# Mutating a minibinder against a 2'-5' RNA ligase

The target is a 2'-5' RNA ligase from Actinomycetota.

Target sequence: MADDESARFAAGQSALVVPVPEAEPRVRDLRNRFDPAARAGVPAHITVVFPFLHGSLVDAATCAALDEIFGRHQYFDVRFDKCGRFPGVLYLAPVPDDPLRRLTDAVVARWPEVRPYGGKYEPHPHLTVAQGQDDTVLDEIESELQPALPFTARVPTVDLVVHNGTAWQHRASFALR

Starting binder: MTKEEIKEEIKELYFSYLKFNGYASTPEEAAEFYKENGAPEGFILFLEVQFGLTREEAEELLKEVFS

Here is the predicted structure of the unmutated complex.
Amino acid sequence: MADDESARFAAGQSALVVPVPEAEPRVRDLRNRFDPAARAGVPAHITVVFPFLHGSLVDAATCAALDEIFGRHQYFDVRFDKCGRFPGVLYLAPVPDDPLRRLTDAVVARWPEVRPYGGKYEPHPHLTVAQGQDDTVLDEIESELQPALPFTARVPTVDLVVHNGTAWQHRASFALR
Amino acid sequence: MTKEEIKEEIKELYFSYLKFNGYASTPEEAAEFYKENGAPEGFILFLEVQFGLTREEAEELLKEVFS
Repeated sequence: MADDESARFAAGQSALVVPVPEAEPRVRDLRNRFDPAARAGVPAHITVVFPFLHGSLVDAATCAALDEIFGRHQYFDVRFDKCGRFPGVLYLAPVPDDPLRRLTDAVVARWPEVRPYGGKYEPHPHLTVAQGQDDTVLDEIESELQPALPFTARVPTVDLVVHNGTAWQHRASFALR
Repeated sequence: MTKEEIKEEIKELYFSYLKFNGYASTPEEAAEFYKENGAPEGFILFLEVQFGLTREEAEELLKEVFS
């Protein structure tokens, strides 16, 4: 209960994420060192929706709806060739990001209550490598990561992950067409 | 849980939400972000279910956390 990761996430939190296994050889060690989500059990990913519904509200009908929604979307490739920054955060930017935004839009159309911030703070798709770091540390991380860029990844699924109070657990995968 | 215990949990959960999405990396940045943007409906709904709160109660507690 009192480890340095459990106080940041709670049982019942859920997220819809795109796993990016092609990123793992490039970012796994960095993410394990610098990203609490990795230490809490989330592999390299791009977030589609967080928070999604409370895990206690996710039932078979919810999963069937997600399967139907995502099954209408074609799988696609993205290229990662640049890092980007938010305050304290280093991320890899997927290009193109429109197919990822469309996955988010489809979920929000079905569950408007999970809509993220709108307007100028509307999130853009990103793969977090490090967070909670000052710029000097982020510069060092970016330098270590740069030789592994660019690379391409395929997005064939969206996964549902649910936090159990200790770690994020995979709950379901939903195939794109 | 006491009201103050719930407020501490809400503070940490909101901070974690912002960190996960890349909007803030320190508690001070999270507080500033909240004052400027509020919280999205999905986060408030999570609080309702997690703590057995009405929408109004969840919104009020969140405001108190950052007051």

All structures and outcomes here are computed predictions, and none has been checked by experiment.

## Variant 1

Q: What does Asn37Tyr do in the binder's second helix?

A: It is predicted to be neutral, so the starting design remains the current lead. Both side chains rest against target Tyr117 and Tyr121; the larger ring finds no new partner.

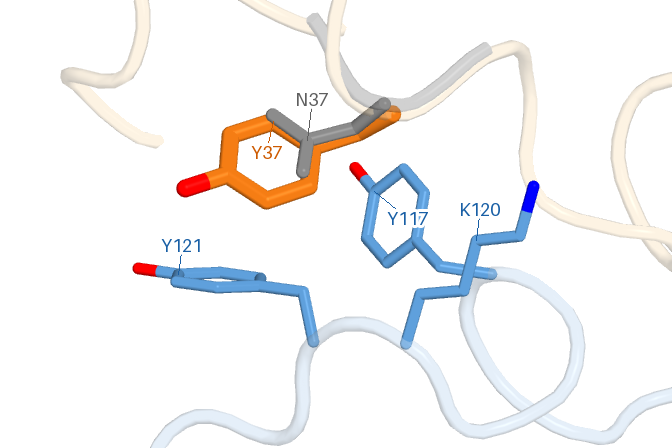
Asn37Tyr beside target Tyr117, Lys120 and Tyr121, with the old side chain gray, the new one orange and target residues blue. Each close-up shows one of several predicted models, with close polar atoms joined by dashes; the text counts only contacts that most of the models share.

## Variant 2

Q: How does Glu12Gln+Glu36Gln, removing charges from helices 1 and 2, fare?

A: It scores far below the current lead. The glutamates only graze target Arg8 and Lys120, respectively, yet the variant cannot be placed reliably. Such light contacts do not explain the drop.

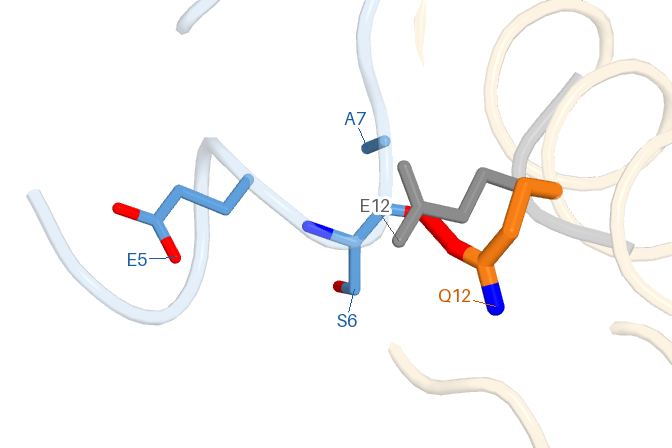
Glu12Gln near target Glu5, Ser6 and Ala7.

## Variant 3

Q: What about Ser16Thr+Phe46Glu, in helices 1 and 3?

A: The calculation strongly disfavors it, and its position on the target becomes uncertain. Binder Ser16 originally hydrogen-bonds to the backbone of target Arg8, while Phe46 covers target Gly12, Gln13 and His54. Branching at 16 or a charge replacing the ring could be responsible.

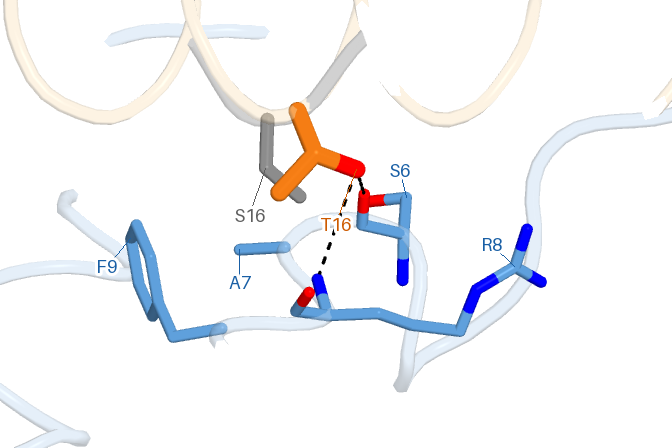
Ser16Thr alongside target Ser6, Ala7, Arg8 and Phe9.

## Variant 4

Q: What follows from Tyr14Phe+Pro40Ser, in helix 1 and the loop before helix 3?

A: The pair scores level with the current lead and is not kept. Binder residue 14 skims target Tyr117 with or without its hydroxyl. Ser40 retains proline's contact with target Tyr117 but loses Pro116, and binder Asn37 leaves target Tyr121, apparently at little cost.

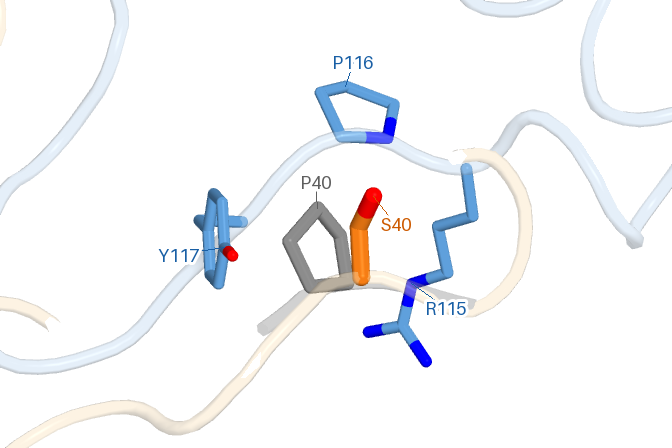
Pro40Ser with target Arg115, Pro116 and Tyr117.

## Variant 5

Q: How does helix 1 take Glu12Ile+Leu13Arg?

A: The pair is predicted to be strongly deleterious, leaving no dependable arrangement of the complex. In the current lead, Leu13 sits against target Ala10. A long, charged arginine may suit that small nonpolar partner poorly, though Ile12 could also contribute.

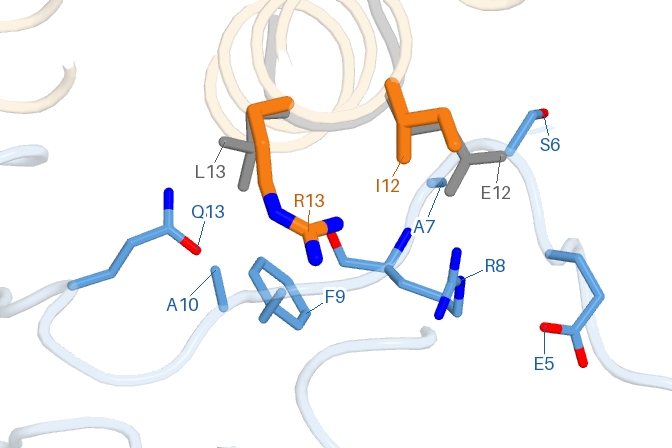
Leu13Arg and Glu12Ile beside target Glu5 through Ala10 and Gln13.

## Variant 6

Q: What is the effect of Glu9Met+Phe20Tyr, also in helix 1?

A: It falls far below the current lead, and its docking is unresolved. Binder Glu9 only brushes target Ala10, whereas Phe20 nestles among target Phe9, Ala37 and Phe50. A hydroxyl might be costly in those nonpolar surroundings, but this variant does not isolate it.

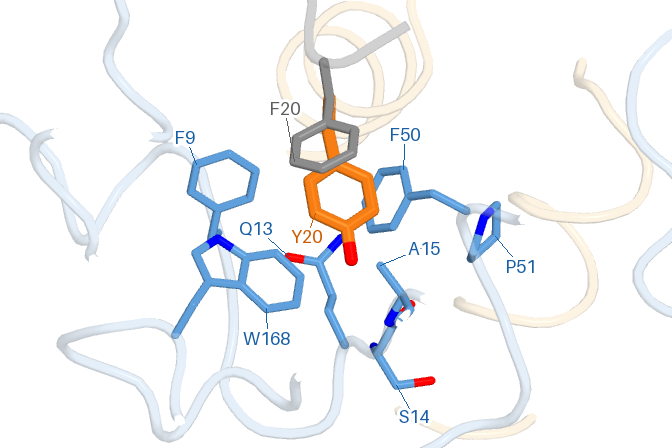
Phe20Tyr, overlaid on the earlier design's pose, near target Phe9, Ala15, Phe50 and Trp168.

## Variant 7

Q: And the neighboring mutations Lys19Arg+Phe20Ala?

A: They are heavily disfavored by the calculation, with no trustworthy placement. Arginine preserves the charge of Lys19, which hardly reaches target Gln131. Alanine removes the ring that meets target Phe9, Ala37 and Phe50, plausibly the greater disturbance.

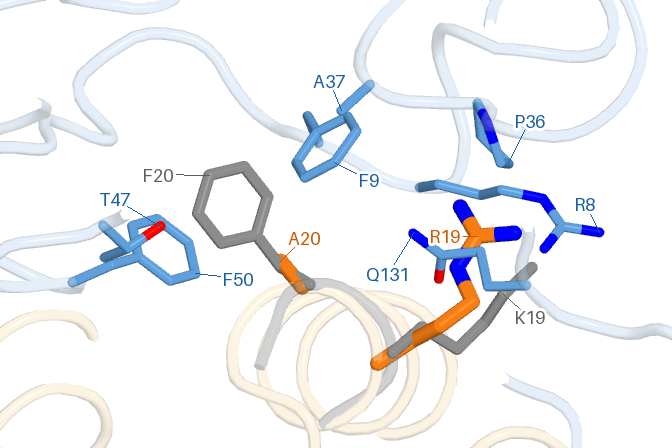
Phe20Ala and Lys19Arg, overlaid on the earlier design's pose, with target Phe9, Ala37, Phe50 and Gln131.

## Variant 8

Q: What comes of Lys19Ile+Asn37Tyr, in helices 1 and 2?

A: It scores far above the current lead, and both mutations carry forward. Where lysine made little contact, Ile19 lies against target Ala7, Pro36 and Ala37, and its backbone hydrogen-bonds to target Gln131. Tyr37 still meets target Tyr117 and Tyr121. Nearby, binder Ser16 trades target Arg8 for a hydrogen bond to Gln13, and binder Phe20 exchanges target Ala37 for Ala15.

Because Asn37Tyr alone is neutral, isoleucine's fit to this nonpolar patch probably drives the gain, although the two may cooperate.

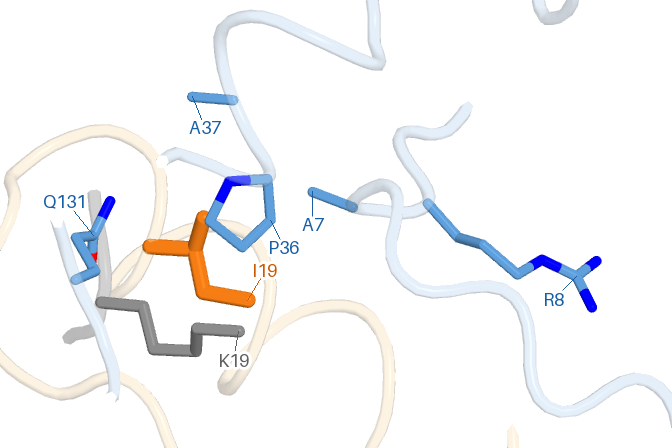
Lys19Ile among target Ala7, Arg8, Pro36, Ala37 and Gln131.

## Variant 9

Q: How does Gly22Tyr+Phe33Met, in the loop after helix 1 and in helix 2, compare?

A: It is predicted to be strongly deleterious. Unlike glycine, Tyr22 presses against target Phe86, Pro123 and His126. Met33 keeps target Tyr117 but loses Tyr121, and binder Ser16 gives up its bond to target Gln13. The bulky loop residue may displace helix 1, or the missing ring at 33 may matter.

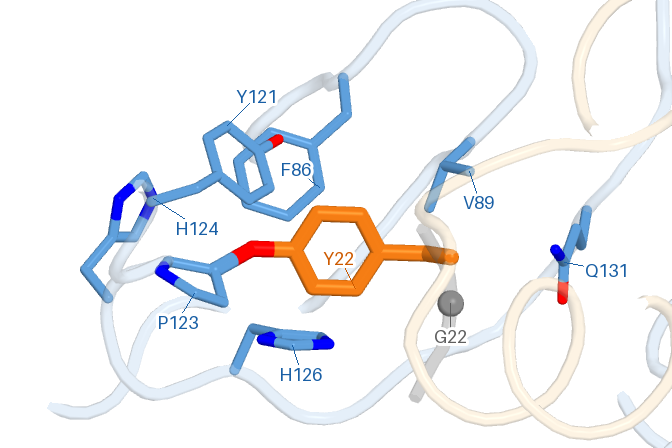
Gly22Tyr near target Phe86, Val89, Pro123 and His126.

## Variant 10

Q: What happens with Phe20Gln+Val49Lys, in helices 1 and 3?

A: The variant scores far below the current lead and has no credible bound arrangement. Phe20 in the current lead occupies a largely hydrophobic pocket of target Phe9, Ala15, Val17, Val42, His45, Phe50 and Trp168, while binder Val49 touches target His54. Either polar replacement could spoil that packing.

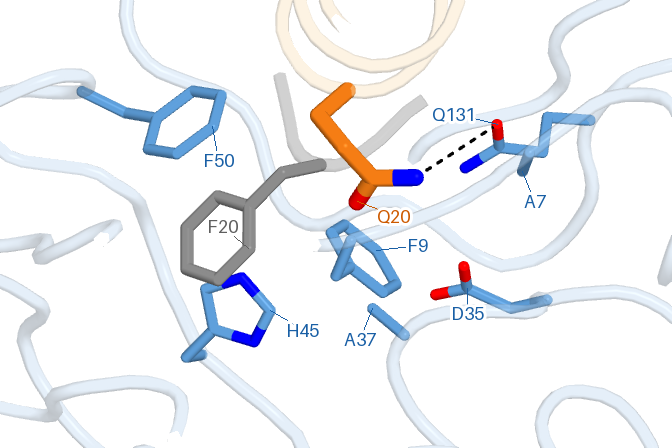
Phe20Gln with target Phe9, Ala37, His45 and Phe50.

## Variant 11

Q: What does Phe33Leu do by itself in helix 2?

A: The calculation disfavors it. Phenylalanine contacts target Tyr117 and Tyr121, but leucine scarcely reaches the former, and the backbone of binder Gly38 loses its hydrogen bond there. These tyrosines seem to need a ring's breadth, beyond simple hydrophobicity.

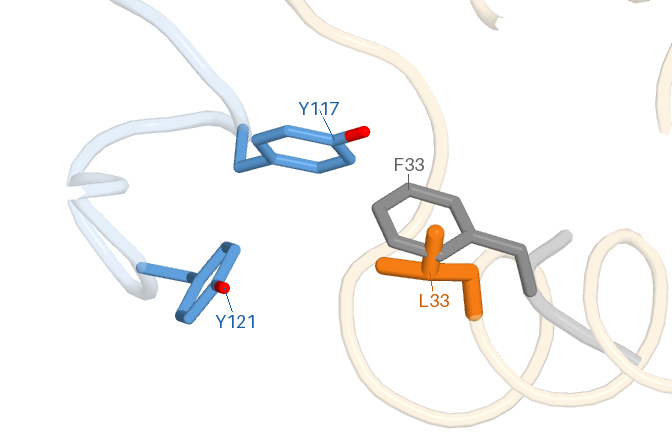
Phe33Leu facing target Tyr117 and Tyr121.

## Variant 12

Q: How does the loop mutation Gly22Ser fare?

A: It is predicted to be beneficial and joins the current lead. Glycine only skirts target Phe86, Val89, Thr128 and Gln131, whereas serine settles against Val89 and hydrogen-bonds to Thr128. A small polar group appears to fill the gap without crowding it.

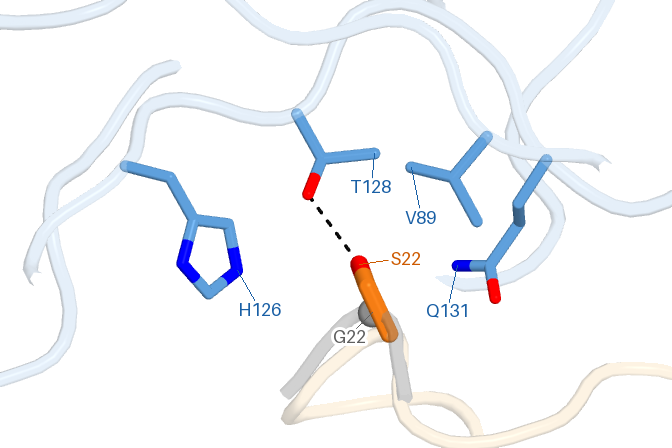
Gly22Ser beside target Val89, His126, Thr128 and Gln131.

## Variant 13

Q: What about a larger ring in helix 3, Phe46Trp?

A: The predicted effect is neutral, and phenylalanine stays. Tryptophan preserves the contacts with target Gly12, Gln13 and His54 and adds a hydrogen bond to the Gly12 backbone. Binder Gln50, however, loses its bond to the backbone of target Ala11, perhaps cancelling the gain.

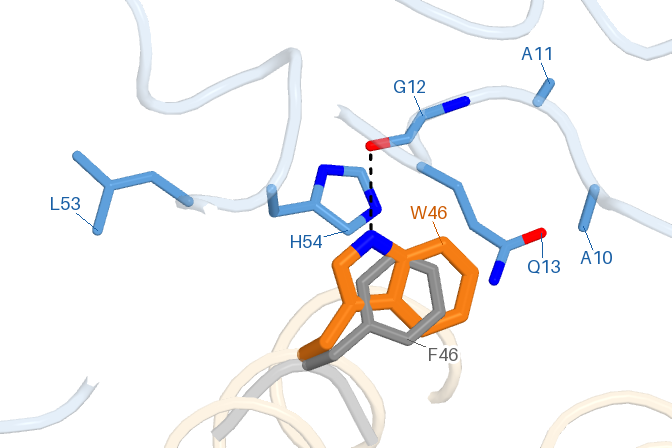
Phe46Trp near target Ala11, Gly12, Gln13 and His54.

## Variant 14

Q: Where does Asn21Met+Phe46Gln, in helices 1 and 3, land?

A: It scores far below the current lead. Met21 contacts target Thr47 and Phe50 but forfeits asparagine's hydrogen bond to the Phe50 backbone. Gln46 keeps target Gln13 while losing Gly12 and His54, and binder Gln50 no longer bonds to target Ala11 or His54. Either mutation could account for the decline.

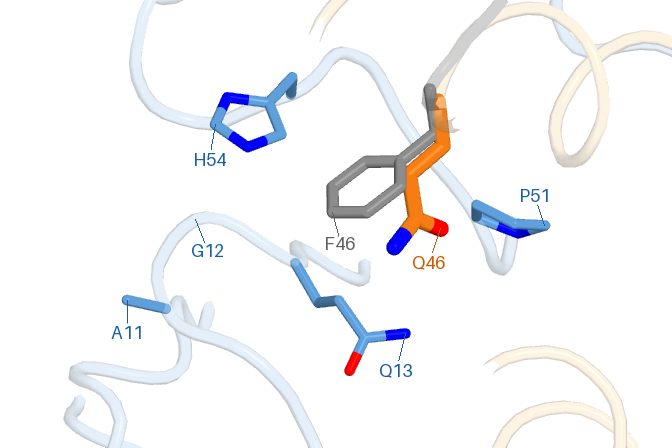
Phe46Gln with target Ala11, Gly12, Gln13, Pro51 and His54.

## Variant 15

Q: What results from Glu8Lys+Glu12Gln in helix 1?

A: The pair is favored by the calculation, and both mutations are kept. Glu8 has no steady partner, but Lys8 hydrogen-bonds to the backbone of target Ala2 and touches Asp4. Gln12 gives up glutamate's salt bridge with target Arg8, instead lying against target Asp4 and Arg8 and bonding to the backbones of Asp3 and Arg8.

Less negative charge may suit the target's acidic N-terminal stretch. Glu12Gln also appears in the disfavored variant 2, so its effect may depend on context, and neither mutation earns sole credit.

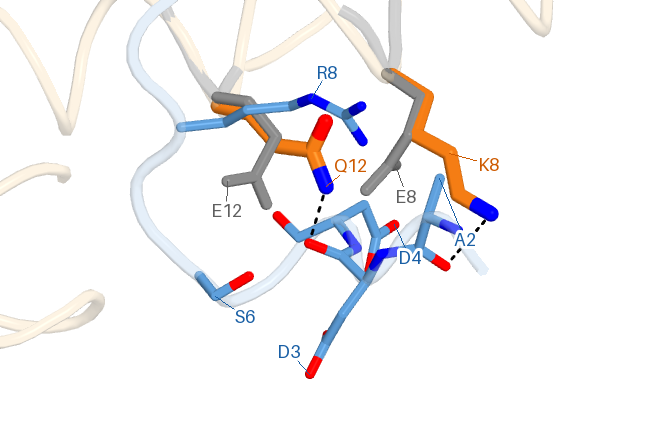
Glu12Gln and Glu8Lys alongside target Ala2, Asp3, Asp4, Ser6 and Arg8.

## What this target wants from a binder

The best design overall carries Glu8Lys+Glu12Gln+Lys19Ile+Gly22Ser+Asn37Tyr. It scores far above the start, with a confidently predicted interface.

Final binder: MTKEEIKKEIKQLYFSYLIFNSYASTPEEAAEFYKEYGAPEGFILFLEVQFGLTREEAEELLKEVFS

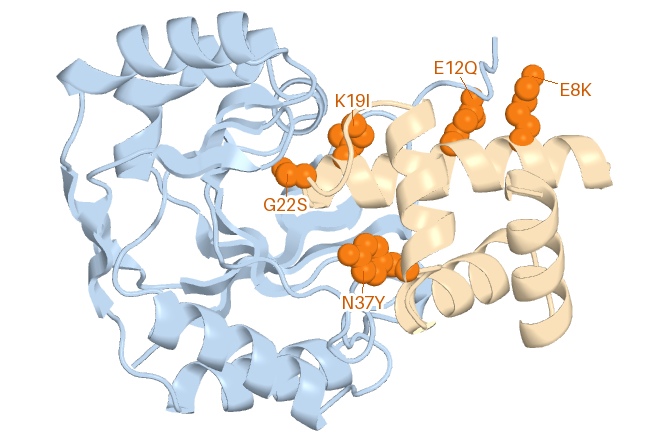
The final complex, with the target pale blue, the binder pale orange and side chains that differ from the start as orange spheres.

The predictions favor a hydrophobic center, with binder Phe20 in the pocket around target Phe9, Phe50 and Trp168, and binder Ile19 against target Pro36. Beside it, they favor compact hydrogen-bonding side chains: Asn21 for the backbone of target Phe50, and Ser22 for target Thr128.

On the flanks, the calculation prefers aromatic rings, with Phe33 against target Tyr117 and Tyr121, and phenylalanine or tryptophan at 46 against target Gly12, Gln13 and His54. Binder Lys8 and Gln12 together suit the target's N-terminal stretch.

The predictions argue against leucine at 33. Paired mutations also suggest, less directly, avoiding replacements for Phe20, a bulky residue at 22, arginine at 13, and glutamate or glutamine at 46.